# Self-Test: A Nanobody on the Helical Face of a Helix-Turn-Helix Protein

The very first residue of this target, a methionine, is part of the binding site, where the binder meets both its side chain and its exposed backbone. The target is a helix-turn-helix domain protein, a fold best known for binding DNA, and the binder is a nanobody.

No one has measured binding here: every structure and every outcome below comes from a computer model's prediction.

Target sequence: MNYKEMMALRCAYNHGLKTAETRAAACLYVKLRRAGLLEQLKAQQETPAPTARKKISERANPSDVNQLVNWMTSKYGRQAALARQLGVSACLVERVKNTGTCTQETLSRLKTAQQNIIKLEKKNENKRKRV

Starting nanobody: QVQLQESGGGLVQPGGSLRLSCAASGSLSNILAIGWYRQVPGKERELVATITSSGTTLFADSARGRFTISRGNAKNTVYLQMNNLKPEDTAVYYCWSIGYDDDYIETWGQGTQVTVSS

Predicted structure:
């Protein structure tokens, strides 16, 4: 588990998605925070992040964002799965859900994650039906 | 259920080395982190070192540069190599893991005594 994944699952747990996975990640967060180890874990996250926000990305079409939000809220667990697929905090996904807005870049990433989750859900459904 | 069994504790002189082992058994899927806490009498347990499911190793300041943590070939054994031991390293060392199956699982070993004395 890397820093971004842990933080995403912890945020989902704090916002009411109480699964075994989100609970375990939230507990791991507390253990690492108390030990002063969060910065070490964060530092081993290799993705270069822009340190200055110098431009504002284009807003995505509200209708497209709303379609994603409706899909995300139609089945419990999808919100946390989106955050995990993206490697971002569940707070970002929660904000998109609550506001119905995001950048076009964010929407494109969410749609890619959505397709991966749909594929996984179909595999799980087929697995159960083989009995 | 994960079960943890420590070994490798003992008495060692200052500057010496010890290697602690933790054998994990049971359902080993979905372990997020496994590592070592220690407890000095009269103090709370403190996290010394841990290795995450992604292979990231994390060390308390007191352990950095002296201790290493690794997993065995079967990934069901975790080792804490302790070098250049000091009297303040004297404690009960506990293997610890956190993960999940149908529910949240935090697991502690029984502990192994490490004594560093001249």
């Amino acid at each position: 588990m890397n820093y971004k994944e842990m933080m995403a699952l912890r945020c989902a747990y704090n916002h009411g998605l109480k699964t075994a996975e989100t609970r375990a990640a939230a507990c791991l967060y507390v253990k690492l925070r108390r030990a002063g180890l969060l910065e070490q874990l964060k530092a081993q996250q290799e993705t270069p992040a822009p340190t200055a926000r110098k431009k504002i990305s284009e807003r995505a079409n509200p209708s497209d964002v709303n379609q994603l939000v409706n899909w995300m809220t139609s089945k419990y667990g999808r919100q946390a799965a989106l955050a995990r697929q993206l490697g971002v905090s569940a707070c970002l996904v929660e904000r998109v859900k609550n506001t119905g807005t995001c950048t076009q870049e964010t929407l494109s990433r969410l749609k890619t994650a959505q397709q991966n989750i749909i594929k996984l859900e179909k595999k799980n459904e087929n697995k159960r039906k083989r009995v | 259920q994960v079960q943890l069994q420590e070994s490798g504790g003992g008495l060692v002189q200052p500057g010496g080395s010890l290697r602690l082992s933790c054998a994990a058994s049971g359902s080993l899927s979905n372990i997020l982190a496994i590592g070592w806490y220690r407890q000095v009498p009269g103090k709370e347990r403190e996290l010394v070192a841990t290795i995450t499911s992604s292979g990231t190793t994390l060390f308390a300041d007191s352990a950095r540069g002296r201790f290493t943590i690794s997993r065995g070939n079967a990934k069901n054994t975790v080792y804490l190599q302790m070098n250049n031991l000091k009297p303040e390293d004297t404690a009960v060392y506990y293997c610890w893991s956190i993960g999940y199956d149908d529910d949240y699982i935090e697991t502690w070993g029984q502990g192994t005594q490490v004594t560093v004395s001249s």

Numbering simply counts along each chain as shown, not by an antibody scheme. Beyond M1, the target's site is mostly helical. It offers a greasy patch (A24, C27, L28, L32, L37, L41), two positive charges (R23, K31) and polar residues such as Q40 and Q44. In the starting nanobody, CDR1 and CDR2 cover M1 and the L37 to Q44 stretch, while CDR3 lies over A20 to K31. Each mutant below carries one new substitution on the current lead, which is at first the starting design. Try to answer each question before reading on.

## T56I

T56 sits in the binder's CDR2 and rests against the target's L41 and Q44. The substitution swaps a small, partly polar side chain for a larger, fully greasy one. Does the extra bulk help?

Prediction: there is little change in predicted binding, and the starting design remains the current lead. I56 keeps L41 and Q44 and adds N2. A likely reason is that more greasy surface suits L41 but offers nothing polar to Q44 or N2.

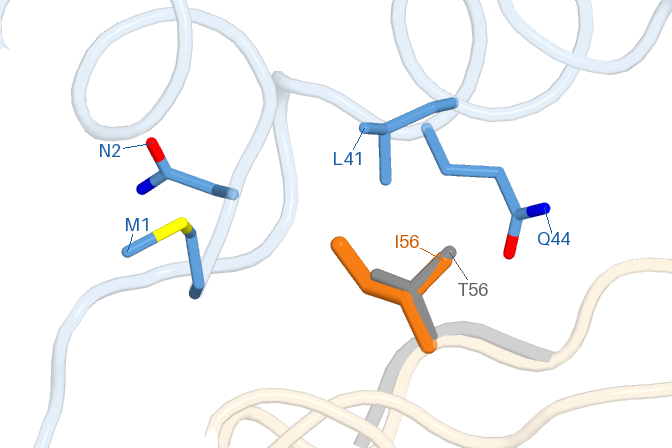
Close-up of T56I, with the old binder laid onto the new pose and the target's M1, N2, L41 and Q44 drawn. Each close-up shows one of several predicted models, with close polar atoms joined by dashes; the text goes by what most predictions agree on, which may be fewer bonds.

## G99K

G99 is in CDR3, and with no side chain it makes only slight contact with the target's A24. The substitution puts a long, positively charged side chain there. Can the lysine find a partner?

Prediction: the mutant is a poorer predicted binder, and the lead does not change. The model does not place K99 with confidence, so no new contact can be read. Perhaps a bulky charge is simply a bad neighbor for a small, nonpolar alanine.

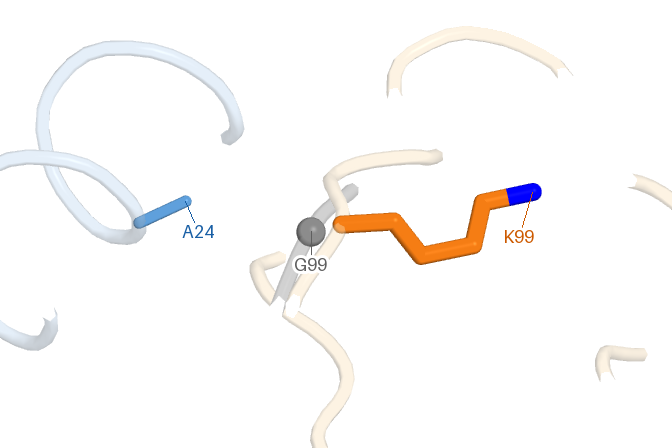
Close-up of G99K, with the target's A24 drawn.

## Y104I

Y104, late in CDR3, has no steady contact with the target. The substitution replaces a large aromatic ring bearing a hydroxyl with a smaller, greasy, branched side chain. Does an apparently idle position matter?

Prediction: binding is stronger, and Y104I becomes the current lead. I104 now nestles against the target's R23, A24 and C27, and the neighboring D103 forms a salt bridge with R23. Greasy contact with A24 and C27 probably contributes, but this mutant alone cannot separate it from the new salt bridge.

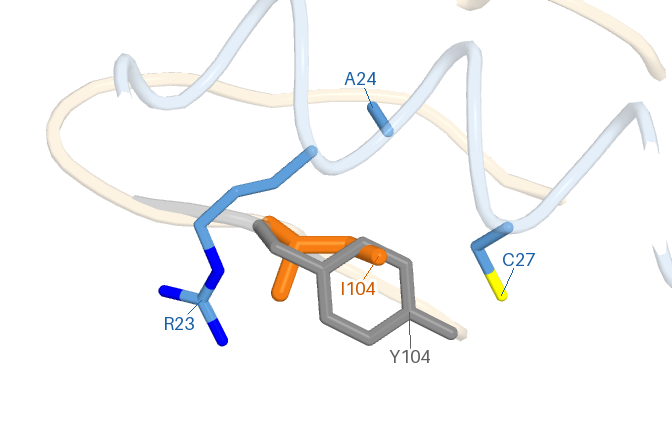
Close-up of Y104I, with the target's R23, A24 and C27 drawn.

## Y100L

Y100, in the middle of CDR3, lies across the target's A20, E21 and A24. The substitution keeps a greasy side chain but removes the aromatic ring and its hydroxyl. Is greasiness enough?

Prediction: the substitution is computed to be highly unfavorable, and Y104I stays in the lead. The model offers no trustworthy position for L100, so its contacts remain unknown. The inference is that leucine is too small to replace the broad tyrosine ring.

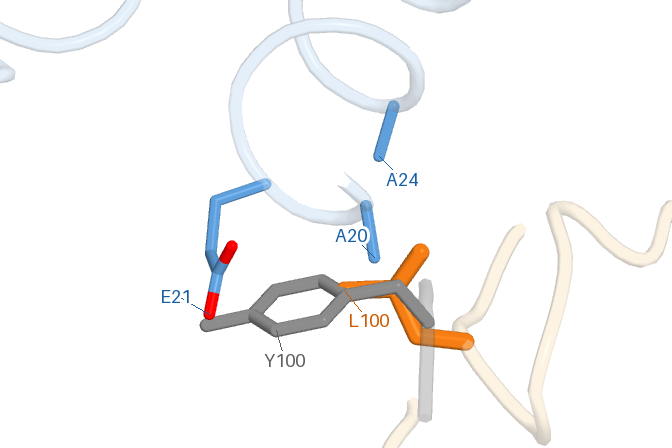
Close-up of Y100L, with the target's A20, E21 and A24 drawn.

## L58V

L58 in CDR2 reaches four target residues: L32, L37, Q40 and L41. The substitution is conservative, since valine is also greasy and only slightly smaller. How much can so small a trim cost?

Prediction: a great deal, as the mutant is a far poorer predicted binder and the lead is kept. V58 has no reliably predicted placement. The shorter side chain may fill the space among these leucines less well, though the size of the drop is more than the contacts can explain.

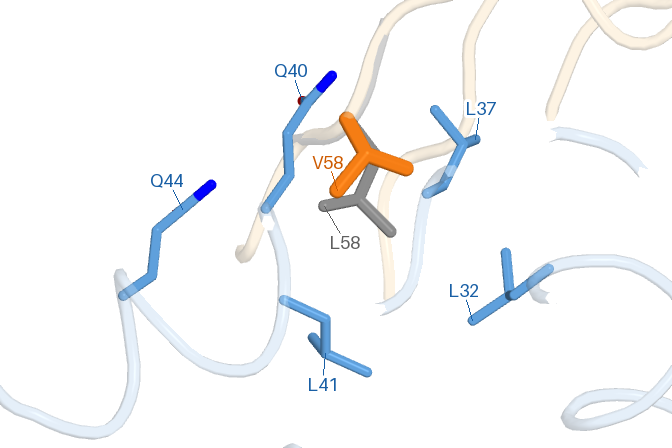
Close-up of L58V, laid onto the earlier design's pose, with the target's L32, L37, Q40, L41 and Q44 drawn.

## W96E

W96 opens the binder's CDR3 contacts by lying against the target's K31. The substitution trades a large aromatic side chain for a negative charge, opposite to that of the lysine. Does charge attraction make up for the lost ring?

Prediction: no, the substitution is predicted to destabilize the complex strongly, and the lead stands. E96 cannot be positioned with confidence, so there is no sign of a new salt bridge. K31 already pairs with the binder's E106 in the starting design, so a second acid may add little while the tryptophan's broad surface is lost.

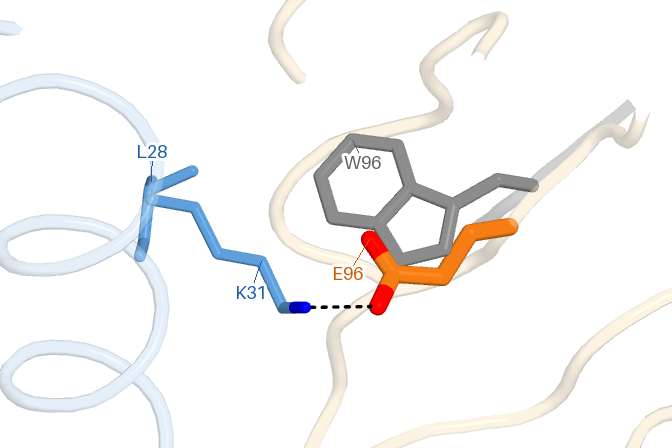
Close-up of W96E, with the target's L28 and K31 drawn.

## S54G

S54 in CDR2 touches the target's M1, and its side chain hydrogen-bonds to M1's backbone. Glycine has no side chain, so the substitution removes that bond. How much is it worth?

Prediction: very little, since predicted binding is about the same and the current lead is unchanged. G54 only grazes M1. One reading is that neighboring contacts, such as the S53 side chain's own bond to M1's backbone, make this one partly redundant.

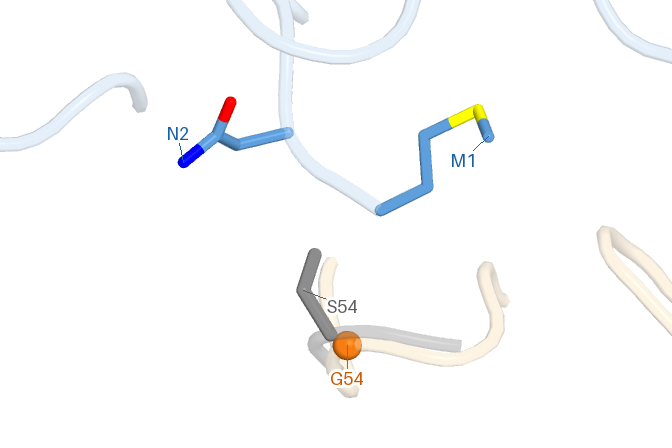
Close-up of S54G, with the target's M1 and N2 drawn.

## T56N

Back to T56, which still touches the target's L41 and Q44. Isoleucine made little difference here. This substitution brings in an amide, which is more polar than threonine and of the same chemical type as the side chain of Q44. Does polarity do better than grease?

Prediction: the substitution is computed to be favorable, and Y104I/T56N becomes the current lead. N56 keeps its contact with L41 and hydrogen-bonds to Q44, while the side chain of S54 gains a bond to the backbone of N2. The likely reason is that asparagine satisfies polar Q44 in a way that isoleucine cannot.

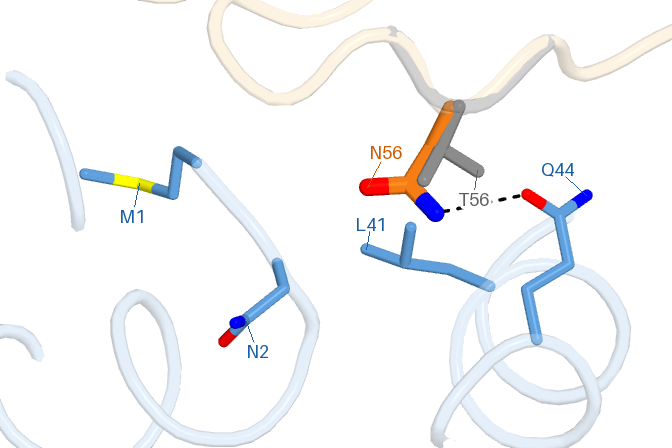
Close-up of T56N, with the target's M1, N2, L41 and Q44 drawn.

## Y100L on the new lead

The same substitution returns in a different background. Y100 again covers the target's A20, E21 and A24, now beside I104 and N56. Does the improved lead tolerate leucine?

Prediction: no, binding is again much weaker, and the lead holds. This time the pose can be read: L100 keeps only E21. I98 and I105 pick up contacts with A24, and I105 also reaches R23, but L32 loses A25, R64 loses Q40 and D103 loses its salt bridge with R23. The loss of the large ring is again the simplest explanation.

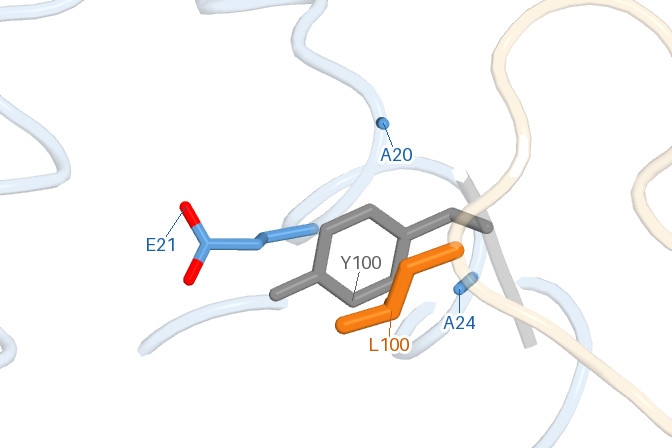
Close-up of Y100L in the later background, with the target's A20, E21 and A24 drawn.

## I98S

I98 in CDR3 presses on the target's C27 and L28. The substitution replaces a greasy side chain with a small polar one. What happens to the patch?

Prediction: the mutant is a poorer predicted binder, and the lead remains. S98 makes only faint contact with A24 and L28. L32 and W96 shift onto L28 and I105 onto R23, yet I104 loses R23 and A24, and D103 loses its salt bridge. A small polar group probably covers this greasy surface poorly.

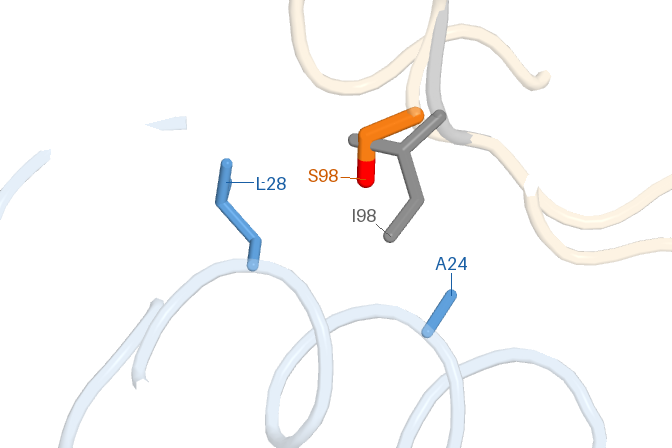
Close-up of I98S, with the old binder laid onto the new pose and the target's A24 and L28 drawn.

## L58H

L58 still meets the target's L32, L37, Q40 and L41. Valine was costly here. Histidine is larger than valine but polar. Can a ring fill the space?

Prediction: the substitution is computed to be highly unfavorable, and the lead is retained. H58 has no dependable placement. Taken with valine, this suggests that the site asks for both leucine's size and its greasiness.

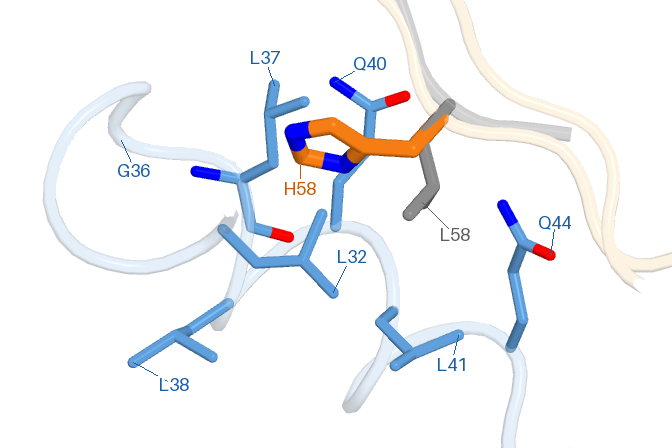
Close-up of L58H, laid onto the earlier design's pose, with the target's L32, G36, L37, L38, Q40, L41 and Q44 drawn.

## L32M

L32 in the binder's CDR1 touches the target's M1, A24 and A25. Methionine is similarly greasy but longer and more flexible. Does the extra reach pay?

Prediction: predicted binding barely moves, so the current lead stays. M32 keeps all three contacts and adds E21, while T52 now touches M1. Similar greasiness probably explains why the swap is tolerated, and the added contacts bring no visible gain.

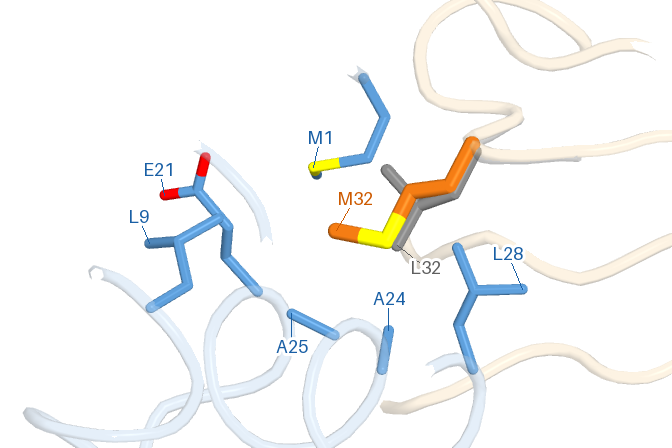
Close-up of L32M, with the target's M1, L9, E21, A24, A25 and L28 drawn.

## Y100N

Y100 faces the target's A20, E21 and A24 as before. Leucine kept the grease and lost the ring; asparagine is small and polar. Is polarity the missing ingredient?

Prediction: it is not, because this mutant is a far poorer predicted binder and the lead is kept. N100 still touches A20 and E21 but not A24. I98 gains A24 and I105 gains R23 and C27, whereas L32 loses A25, L58 loses L37 and D103 loses its salt bridge. Neither small replacement has the tyrosine's broad aromatic surface, which is the likeliest common cause.

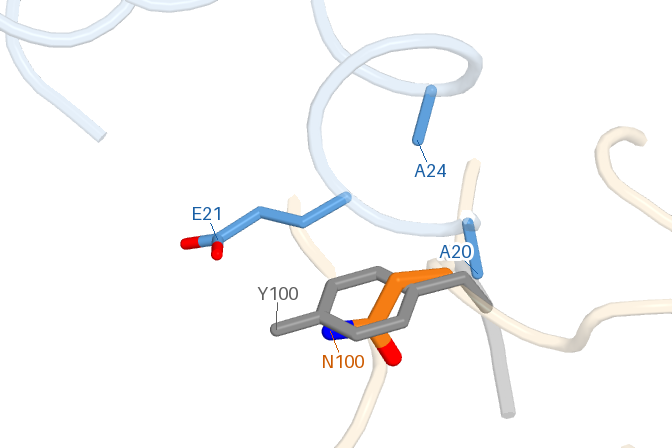
Close-up of Y100N, with the target's A20, E21 and A24 drawn.

## F59T

F59 in CDR2 hydrogen-bonds to the target's Q40 through its own backbone, and its ring has no listed contact. The substitution removes that ring. Should it matter?

Prediction: hardly at all, with predicted binding near that of the current lead, which is not replaced. T59 keeps the same backbone bond, though R64 loses its contact with Q40. The useful interaction probably does not depend on which side chain sits here.

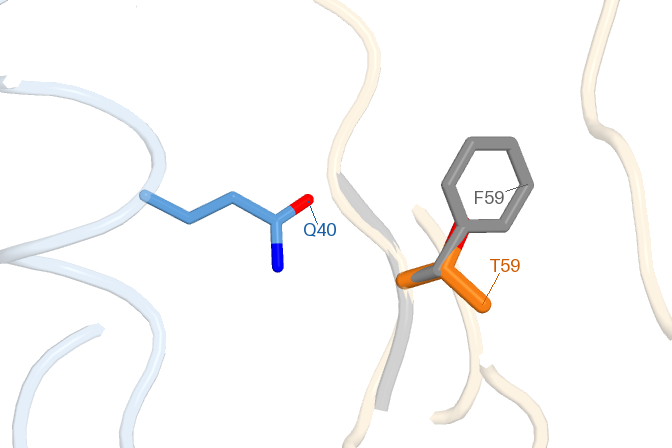
Close-up of F59T, with the target's Q40 drawn.

## D103Q

D103 in CDR3 forms a salt bridge with the target's R23. Glutamine is polar but uncharged, so the substitution removes the bridge. How much does the charge pair carry?

Prediction: little, as the mutant scarcely differs from the current lead in predicted binding and does not displace it. Q103 only brushes A20. The salt bridge may be exposed or easily compensated, but the contacts do not settle which.

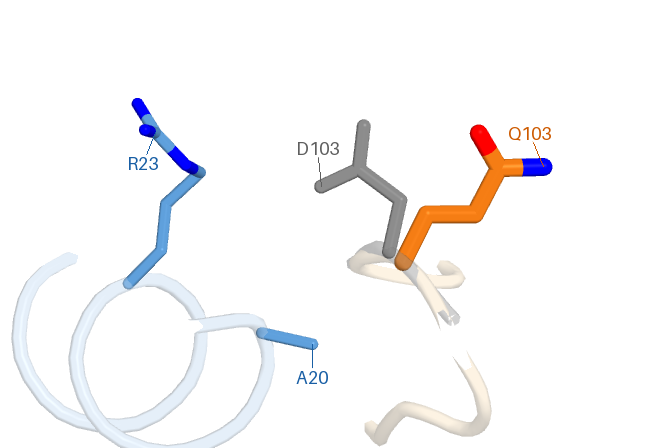
Close-up of D103Q, with the target's A20 and R23 drawn.

## The final design

The overall best is Y104I/T56N, a far better predicted binder than the starting design. Its interface is modelled with moderate confidence.

Final nanobody: QVQLQESGGGLVQPGGSLRLSCAASGSLSNILAIGWYRQVPGKERELVATITSSGNTLFADSARGRFTISRGNAKNTVYLQMNNLKPEDTAVYYCWSIGYDDDIIETWGQGTQVTVSS

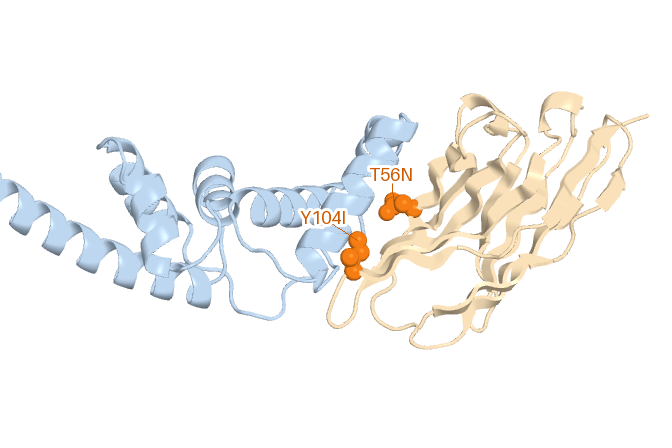
The whole final complex, target in pale blue and binder in pale orange, with the side chains that differ from the start shown as orange spheres.

## What this target wants from a binder

The predictions favor a CDR3 that lays broad, greasy and aromatic surface along the target's A20 to K31. Position 100 calls for tyrosine, since leucine and asparagine both fail badly. Position 96 favors tryptophan against K31 over an acid, position 98 favors isoleucine over serine, and position 104 favors isoleucine over tyrosine. Lysine at position 99, beside A24, is best avoided.

In CDR2, the predictions favor leucine at position 58, with neither a shorter greasy side chain nor a polar ring in its place. Position 56 does best with asparagine, which can meet both L41 and Q44.

Other positions look forgiving to the changes tried: methionine at 32, glycine at 54, threonine at 59 and glutamine at 103 each leave predicted binding about the same. The broader lesson is that a listed contact is not always a valuable one. Here, losing a hydrogen bond to M1 or a salt bridge to R23 costs little in the model, while losing well-placed bulk at 58 or 100 costs a great deal.